# A nanobody against a putative pterin-4-alpha-carbinolamine dehydratase from Cyanophyceae

Target sequence: MATPAPLSKEELNVALSQISDWSIKDGKLHRQFQFASFVEAFGFMSSVALVAEAAGHHPEWFNVYNRVTIDLTTHDAGGITSKDIELASKVDKLAK

Starting nanobody, numbered sequentially along the chain: EVQLVESGGGLVQAGGSLRLSCVASGITVEEYDMAWYRQPPGNERDWVATIYGELILYADSVKGRFTVSRDNAKNTLYLQMNSLEPEDTATYYCWDRNSKIWGQGTLVTVSS

Predicted structure:
Amino acid sequence: MATPAPLSKEELNVALSQISDWSIKDGKLHRQFQFASFVEAFGFMSSVALVAEAAGHHPEWFNVYNRVTIDLTTHDAGGITSKDIELASKVDKLAK
Amino acid sequence: EVQLVESGGGLVQAGGSLRLSCVASGITVEEYDMAWYRQPPGNERDWVATIYGELILYADSVKGRFTVSRDNAKNTLYLQMNSLEPEDTATYYCWDRNSKIWGQGTLVTVSS
């Protein structure tokens, strides 16, 4: 499946209104999640891993204890694409 | 080679509706990141809507009035335009983000 080019500024602004808990940090979609425990954080990460593999698109992420930080970008495209927005939306559903 | 062919444009009174079609070849509308743009007379092309998988984005000026959909069996992308206004008068283009190929466009004229 071909990698789409980055979204335009206008498209990205509209997309961010749909995933309003995400922000732009260092040119990437960025969100931090906090859970009650490490077990819950790891369970969340495990679910995200399965969704990411099914989508063929994977996050940059970092975990310390009950906190998970996720950054999304499409490296081959040099920016944020529709793939990043779609994955961000799926990640939000898993965090509920 | 990617080819995109738009159709369905025409003259319509304000408040009316039209459905535009974009028949694609060389790509699949189901899997590809595609968009509708429009170029009002004497102006630059403006973004209208983007569709990729289940992600659909609309420009604020058309949100609630325009709907993007697709028929995967016919490899066709649609733009349903409702509650048309004279400001919607433009040539409408289908675009594939990956190949950067444009269709030839279809003219929509909305009279008051």

All structures and binding outcomes here are computed predictions, not laboratory measurements.

## CDR2 and the target's helices

Problem 1. How does the binder's CDR2 mutation L57→H compare with the template, the best design so far?

Solution. It ranks far lower. Leucine rests against the target's V14 and A15, whereas histidine keeps A15, loses V14 and hydrogen-bonds to Q18. The binder's W47 also gains a hydrogen bond to target E11, and its L55 shifts from target S82 to E86. The new polar contacts apparently cannot replace leucine's fit on this nonpolar patch.

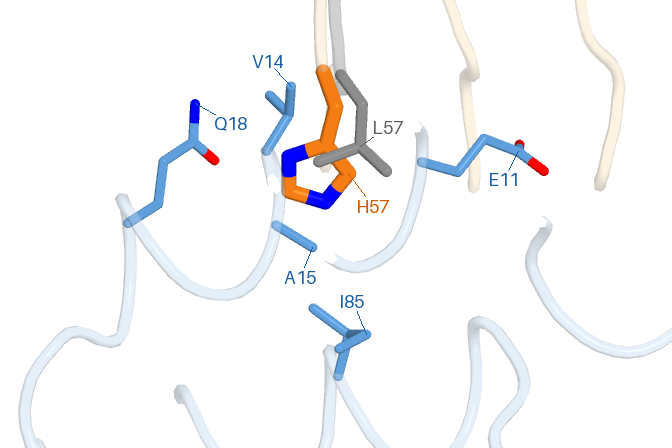
L57→H near target V14, A15 and Q18, with the old side chain gray, the new one orange and target residues blue. The close-ups each come from a single predicted structure, whose polar contacts are dashed; a bond that most other predictions lack is treated as absent in the text.

Problem 2. What does L55→R, also in CDR2, do?

Solution. The predicted effect is strongly negative. Leucine lies against the target's S82 and I85, while the arginine variant cannot be placed reliably. A long, charged side chain may be a poor partner for I85.

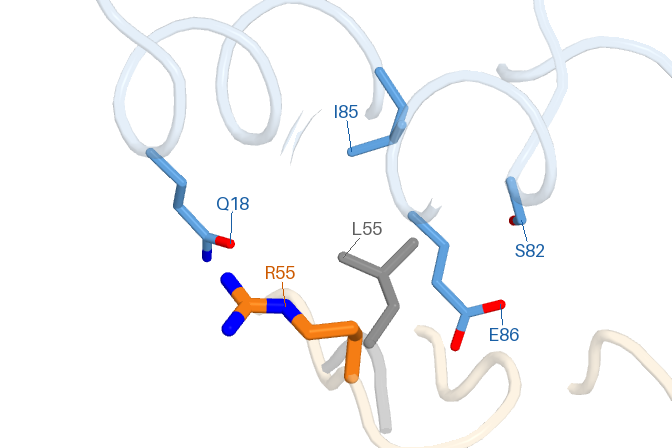
L55→R laid onto the template's pose, near target S82, I85 and E86.

## CDR1 and the other binding loops

Problem 3. How does D33→H in CDR1 fare together with N98→V in CDR3?

Solution. The pair comes out far behind in the prediction. In the template, D33 hydrogen-bonds to the target's S82, and N98 grazes target A2, T3 and P4. The variant has no dependable binding pose, and either mutation could be responsible.

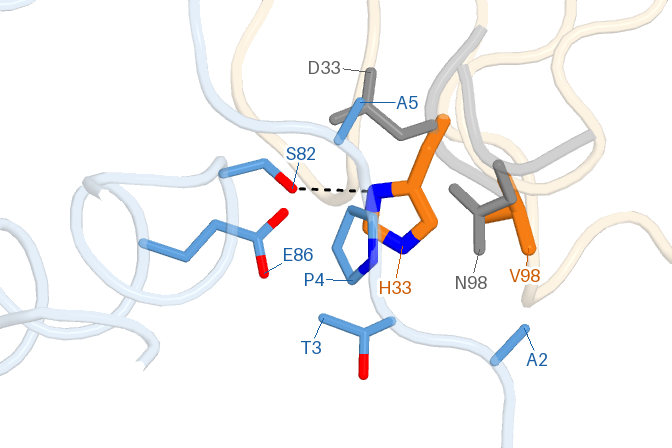
D33→H and N98→V, with target A2, T3, P4 and S82.

Problem 4. What follows from T28→N in CDR1?

Solution. The ranking is essentially unchanged. Neither side chain makes lasting contact with the target, which probably explains why this polar exchange matters little. The template keeps T28.

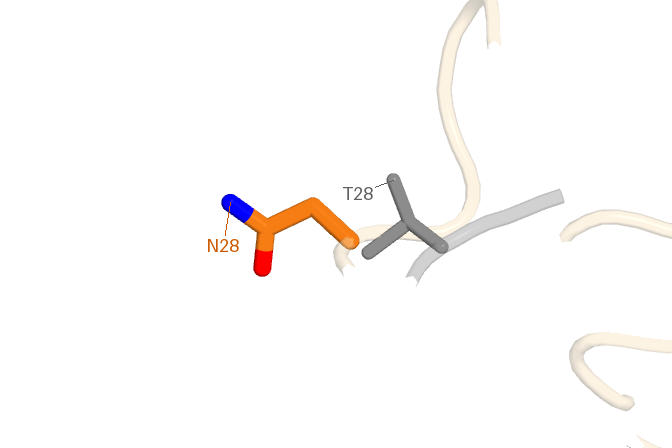
T28→N, with no target residue close enough to be drawn.

Problem 5. What happens when E31→D in CDR1 accompanies Y52→F in CDR2?

Solution. The design ranks higher and becomes the template. E31 only brushes the target's M1, and the shorter D31 has no steady partner. Y52 lies against target S82, K83 and E86; F52 keeps S82 and E86 but exchanges K83 for I85. The binder's L55 loses contact with S82. A ring without the hydroxyl plausibly suits the nonpolar I85, although this trial cannot divide the credit between the mutations.

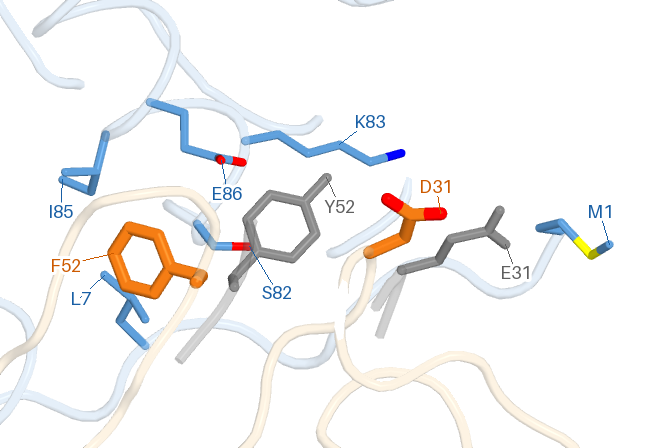
E31→D and Y52→F, with target M1, S82, K83, I85 and E86.

Problem 6. Is L57→S in CDR2 expected to help or hurt?

Solution. It is expected to hurt badly. L57 now covers the target's E11, V14 and A15, but with serine the model finds no convincing pose. Serine is probably too small and polar to cover this helix face.

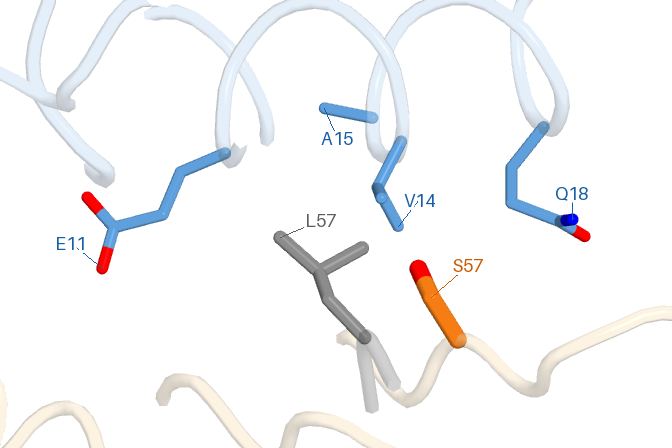
L57→S beside target E11, V14 and A15.

Problem 7. Where does the CDR3 mutation S99→N rank?

Solution. It comes out ahead in the prediction and joins D31 and F52 in the template. Serine has no persistent target contact, while asparagine just reaches A2 in the target's N-terminal loop. So faint a contact hardly explains the gain; an effect on CDR3's shape is possible.

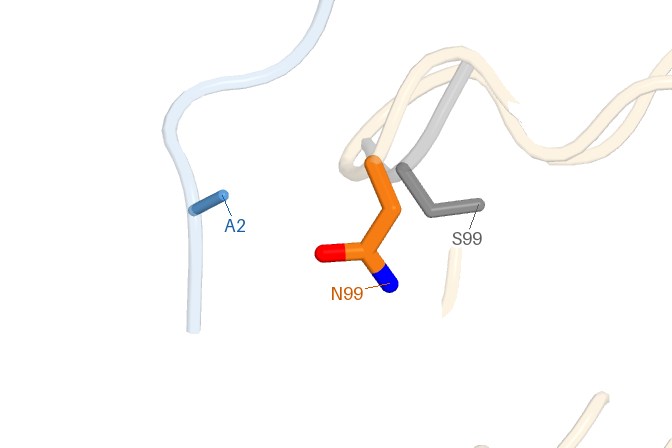
S99→N beside target A2.

## Around binder positions 33 and 50

Problem 8. What is the effect of D33→Y in CDR1 with T50→H in CDR2?

Solution. This pair ranks far below the template. D33 sits against the target's P4 and hydrogen-bonds to S82, while T50 hydrogen-bonds to target E11. With rings at both positions, the pose becomes uncertain. Either ring might crowd a site that accommodates a short polar side chain.

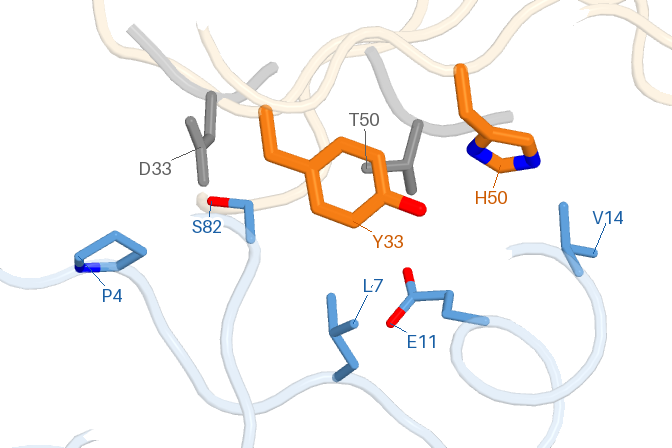
D33→Y and T50→H, with target P4, E11 and S82.

Problem 9. How does T50→K in CDR2 perform alongside N99→Y in CDR3?

Solution. The prediction puts it far behind. T50's hydrogen bond to target E11 and N99's light touch on target A2 give way to a complex that cannot be modelled reliably. Lysine could in principle pair with E11 but may be too long here; the tyrosine could equally be the cause.

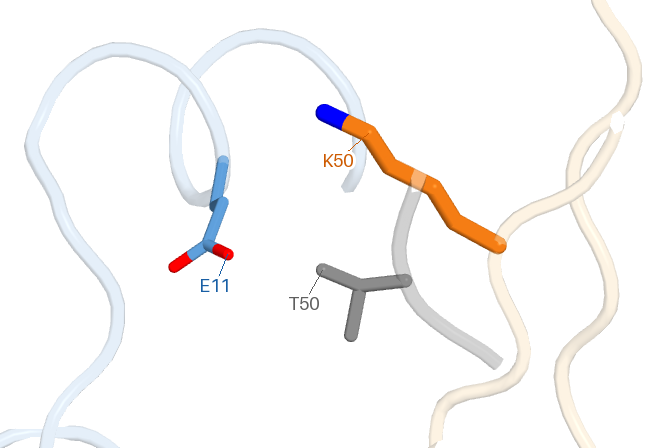
T50→K beside target E11.

Problem 10. What comes of combining D33→N in CDR1 with Y58→F in CDR2?

Solution. The predicted effect is large and negative. Yet N33 retains aspartate's contacts with target P4 and S82, and F58 skims target V14 just as tyrosine does. Elsewhere, the binder's F52 trades target I85 for K83, L55 gains S82 and I85, L57 loses E11, and R97 loses a hydrogen bond to the A5 backbone. The mutated residues' own contacts do not explain the drop, and neither mutation is tested alone.

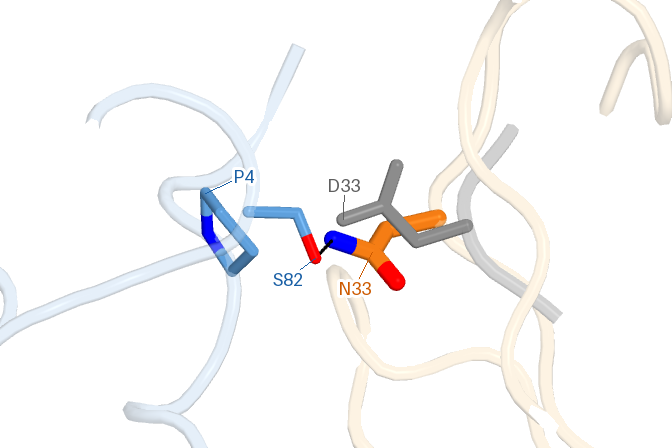
D33→N beside target P4 and S82.

## CDR3, CDR2 and the target's N-terminal region

Problem 11. How does N99→I in CDR3 compare?

Solution. It ranks much lower. Both side chains merely graze the target's A2, but their neighbours shift. The binder's R97 swaps a hydrogen bond to the backbone of target A5 for one to P6, and gains contact with P4. Binder D33 loses target P4, and N98 loses target M1. A branched, nonpolar residue at 99 may change how CDR3 meets the target's loop.

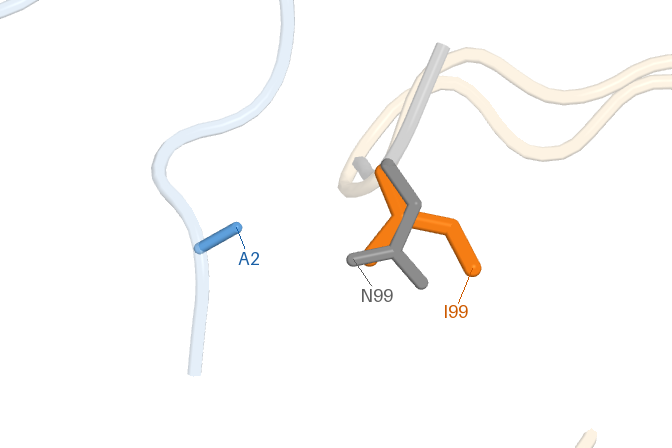
N99→I beside target A2.

Problem 12. What do Y32→F in CDR1 and N98→D in CDR3 do together?

Solution. They come out behind in the prediction. Y32 rests on the target's M1, which F32 scarcely reaches. In this template N98 contacts target M1 and P4 and hydrogen-bonds to the A2 backbone, whereas D98 only brushes A2, T3 and P4. Binder D33 also loses P4 and lies near the like-charged target E86. A looser hold on the N-terminal loop may account for the decline.

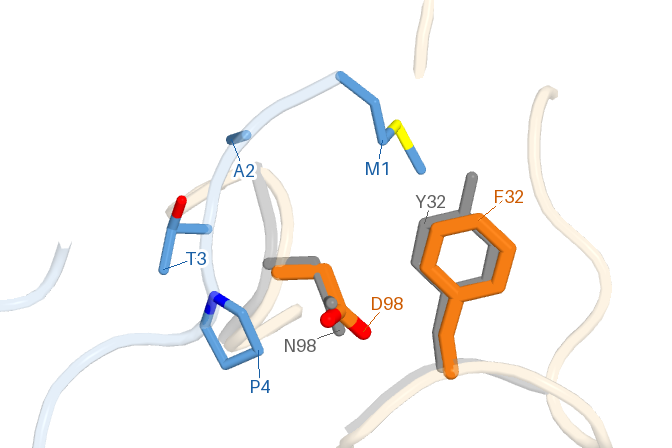
Y32→F and N98→D, with target M1, A2, T3 and P4.

Problem 13. How do the adjacent CDR2 mutations I56→T and L57→N fare?

Solution. They are expected to hurt severely. In the template, I56 hydrogen-bonds through its backbone to the target's Q18, and L57 covers target E11, V14 and A15. The variant yields no trustworthy pose. Threonine could keep a backbone bond, so the loss of leucine is the likelier cause, though it is not isolated here.

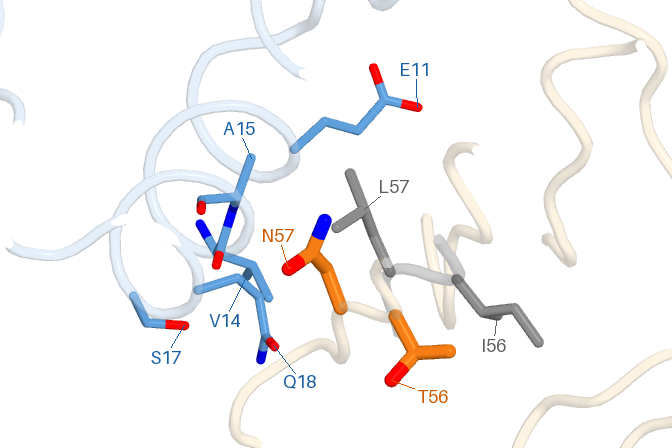
I56→T and L57→N, with target E11, V14, A15 and Q18.

Problem 14. Where does L57→V in CDR2 land?

Solution. It falls far below the template in rank. Valine keeps leucine's contacts with target V14 and A15 but misses E11. Binder R97 gains a hydrogen bond to the backbone of target P6, and D33 sits near the similarly negative target E86. Since every replacement at 57 fares poorly, leucine's reach and shape seem to matter as well as its nonpolar character.

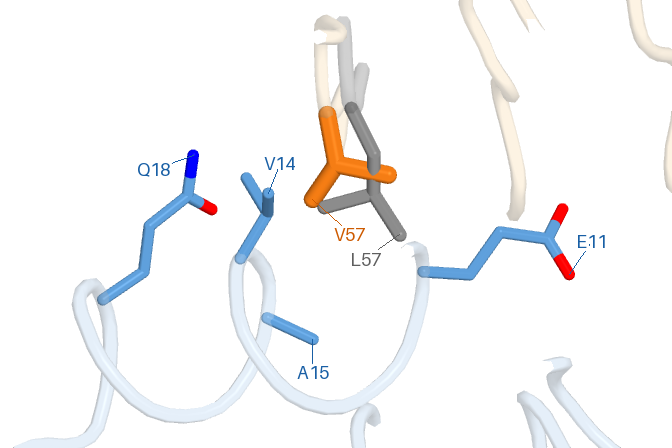
L57→V beside target E11, V14 and A15.

Problem 15. What results from T28→I in CDR1 plus N98→D in CDR3?

Solution. The predicted effect is negative. Position 28 has no steady target contact before or after. D98 again gives up asparagine's hydrogen bond to target A2 and its close contact with M1 and P4. Binder Y32 loses M1, and D33 lies near target E86. Both trials with N98→D decline, suggesting that the neutral amide, which unlike aspartate can donate a hydrogen bond, suits this loop. Neither trial isolates it.

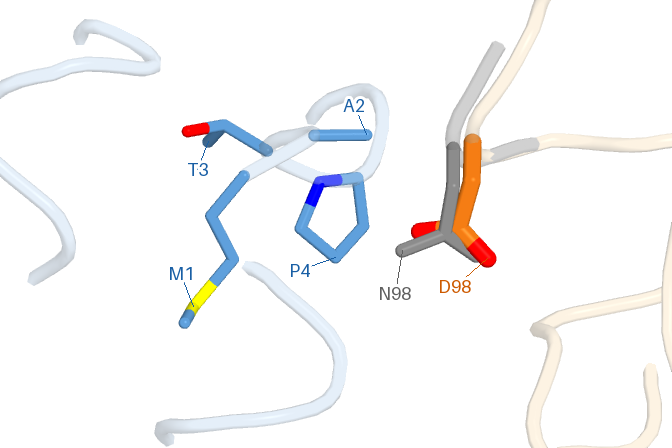
N98→D beside target M1, A2, T3 and P4.

Problem 16. What is the outcome of F52→N in CDR2 with R97→Y in CDR3?

Solution. The design ranks far lower. F52 lies across the target's S82, I85 and E86. R97 forms a salt bridge with target E11 and holds A5 through packing and hydrogen bonds to its backbone. The variant cannot be positioned with confidence. Losing either the broad ring or the positive charge could explain this.

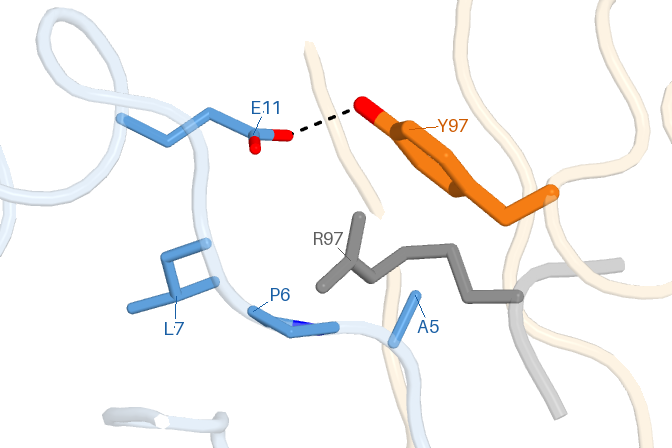
F52→N and R97→Y, showing R97→Y with target A5, P6, L7 and E11.

## The interface as a whole

The best design, from trial 7, carries E31→D, Y52→F and S99→N. It ranks far above the start, and its interface is modelled with confidence.

Its sequence: EVQLVESGGGLVQAGGSLRLSCVASGITVEDYDMAWYRQPPGNERDWVATIFGELILYADSVKGRFTVSRDNAKNTLYLQMNSLEPEDTATYYCWDRNNKIWGQGTLVTVSS

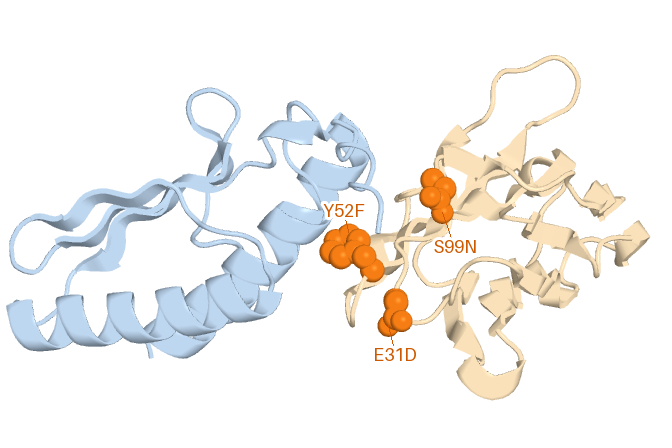
The whole final complex, with the target pale blue, the binder pale orange and the side chains that differ from the start as orange spheres.

On the target helix spanning E10 to Q18, the predictions favor binder leucine at 57 over V14 and A15, with framework W47 against E10, E11 and V14. Target E11 takes hydrogen bonds from W47 and the small T50, plus a salt bridge from the positive R97. The I56 backbone bonds to target Q18.

On the helix bearing S82, I85 and E86, the favored design presents the nonpolar ring of F52, a hydrogen bond from the short D33 to S82, and one from the G53 backbone to E86.

Along the target's N-terminal loop, it offers hydrogen bonds to the backbone: binder R97 to A5, N98 to A2 and K100 to T3. Y32 rests on target M1, and asparagine is the preferred residue tried at 99.

The predictions disfavor histidine, serine or valine at binder position 57, arginine at 55 and isoleucine at 99. Less certainly, because the evidence comes from paired mutations, they argue against bulky residues at 33 or 50, aspartate at 98, and giving up D33, F52 or R97.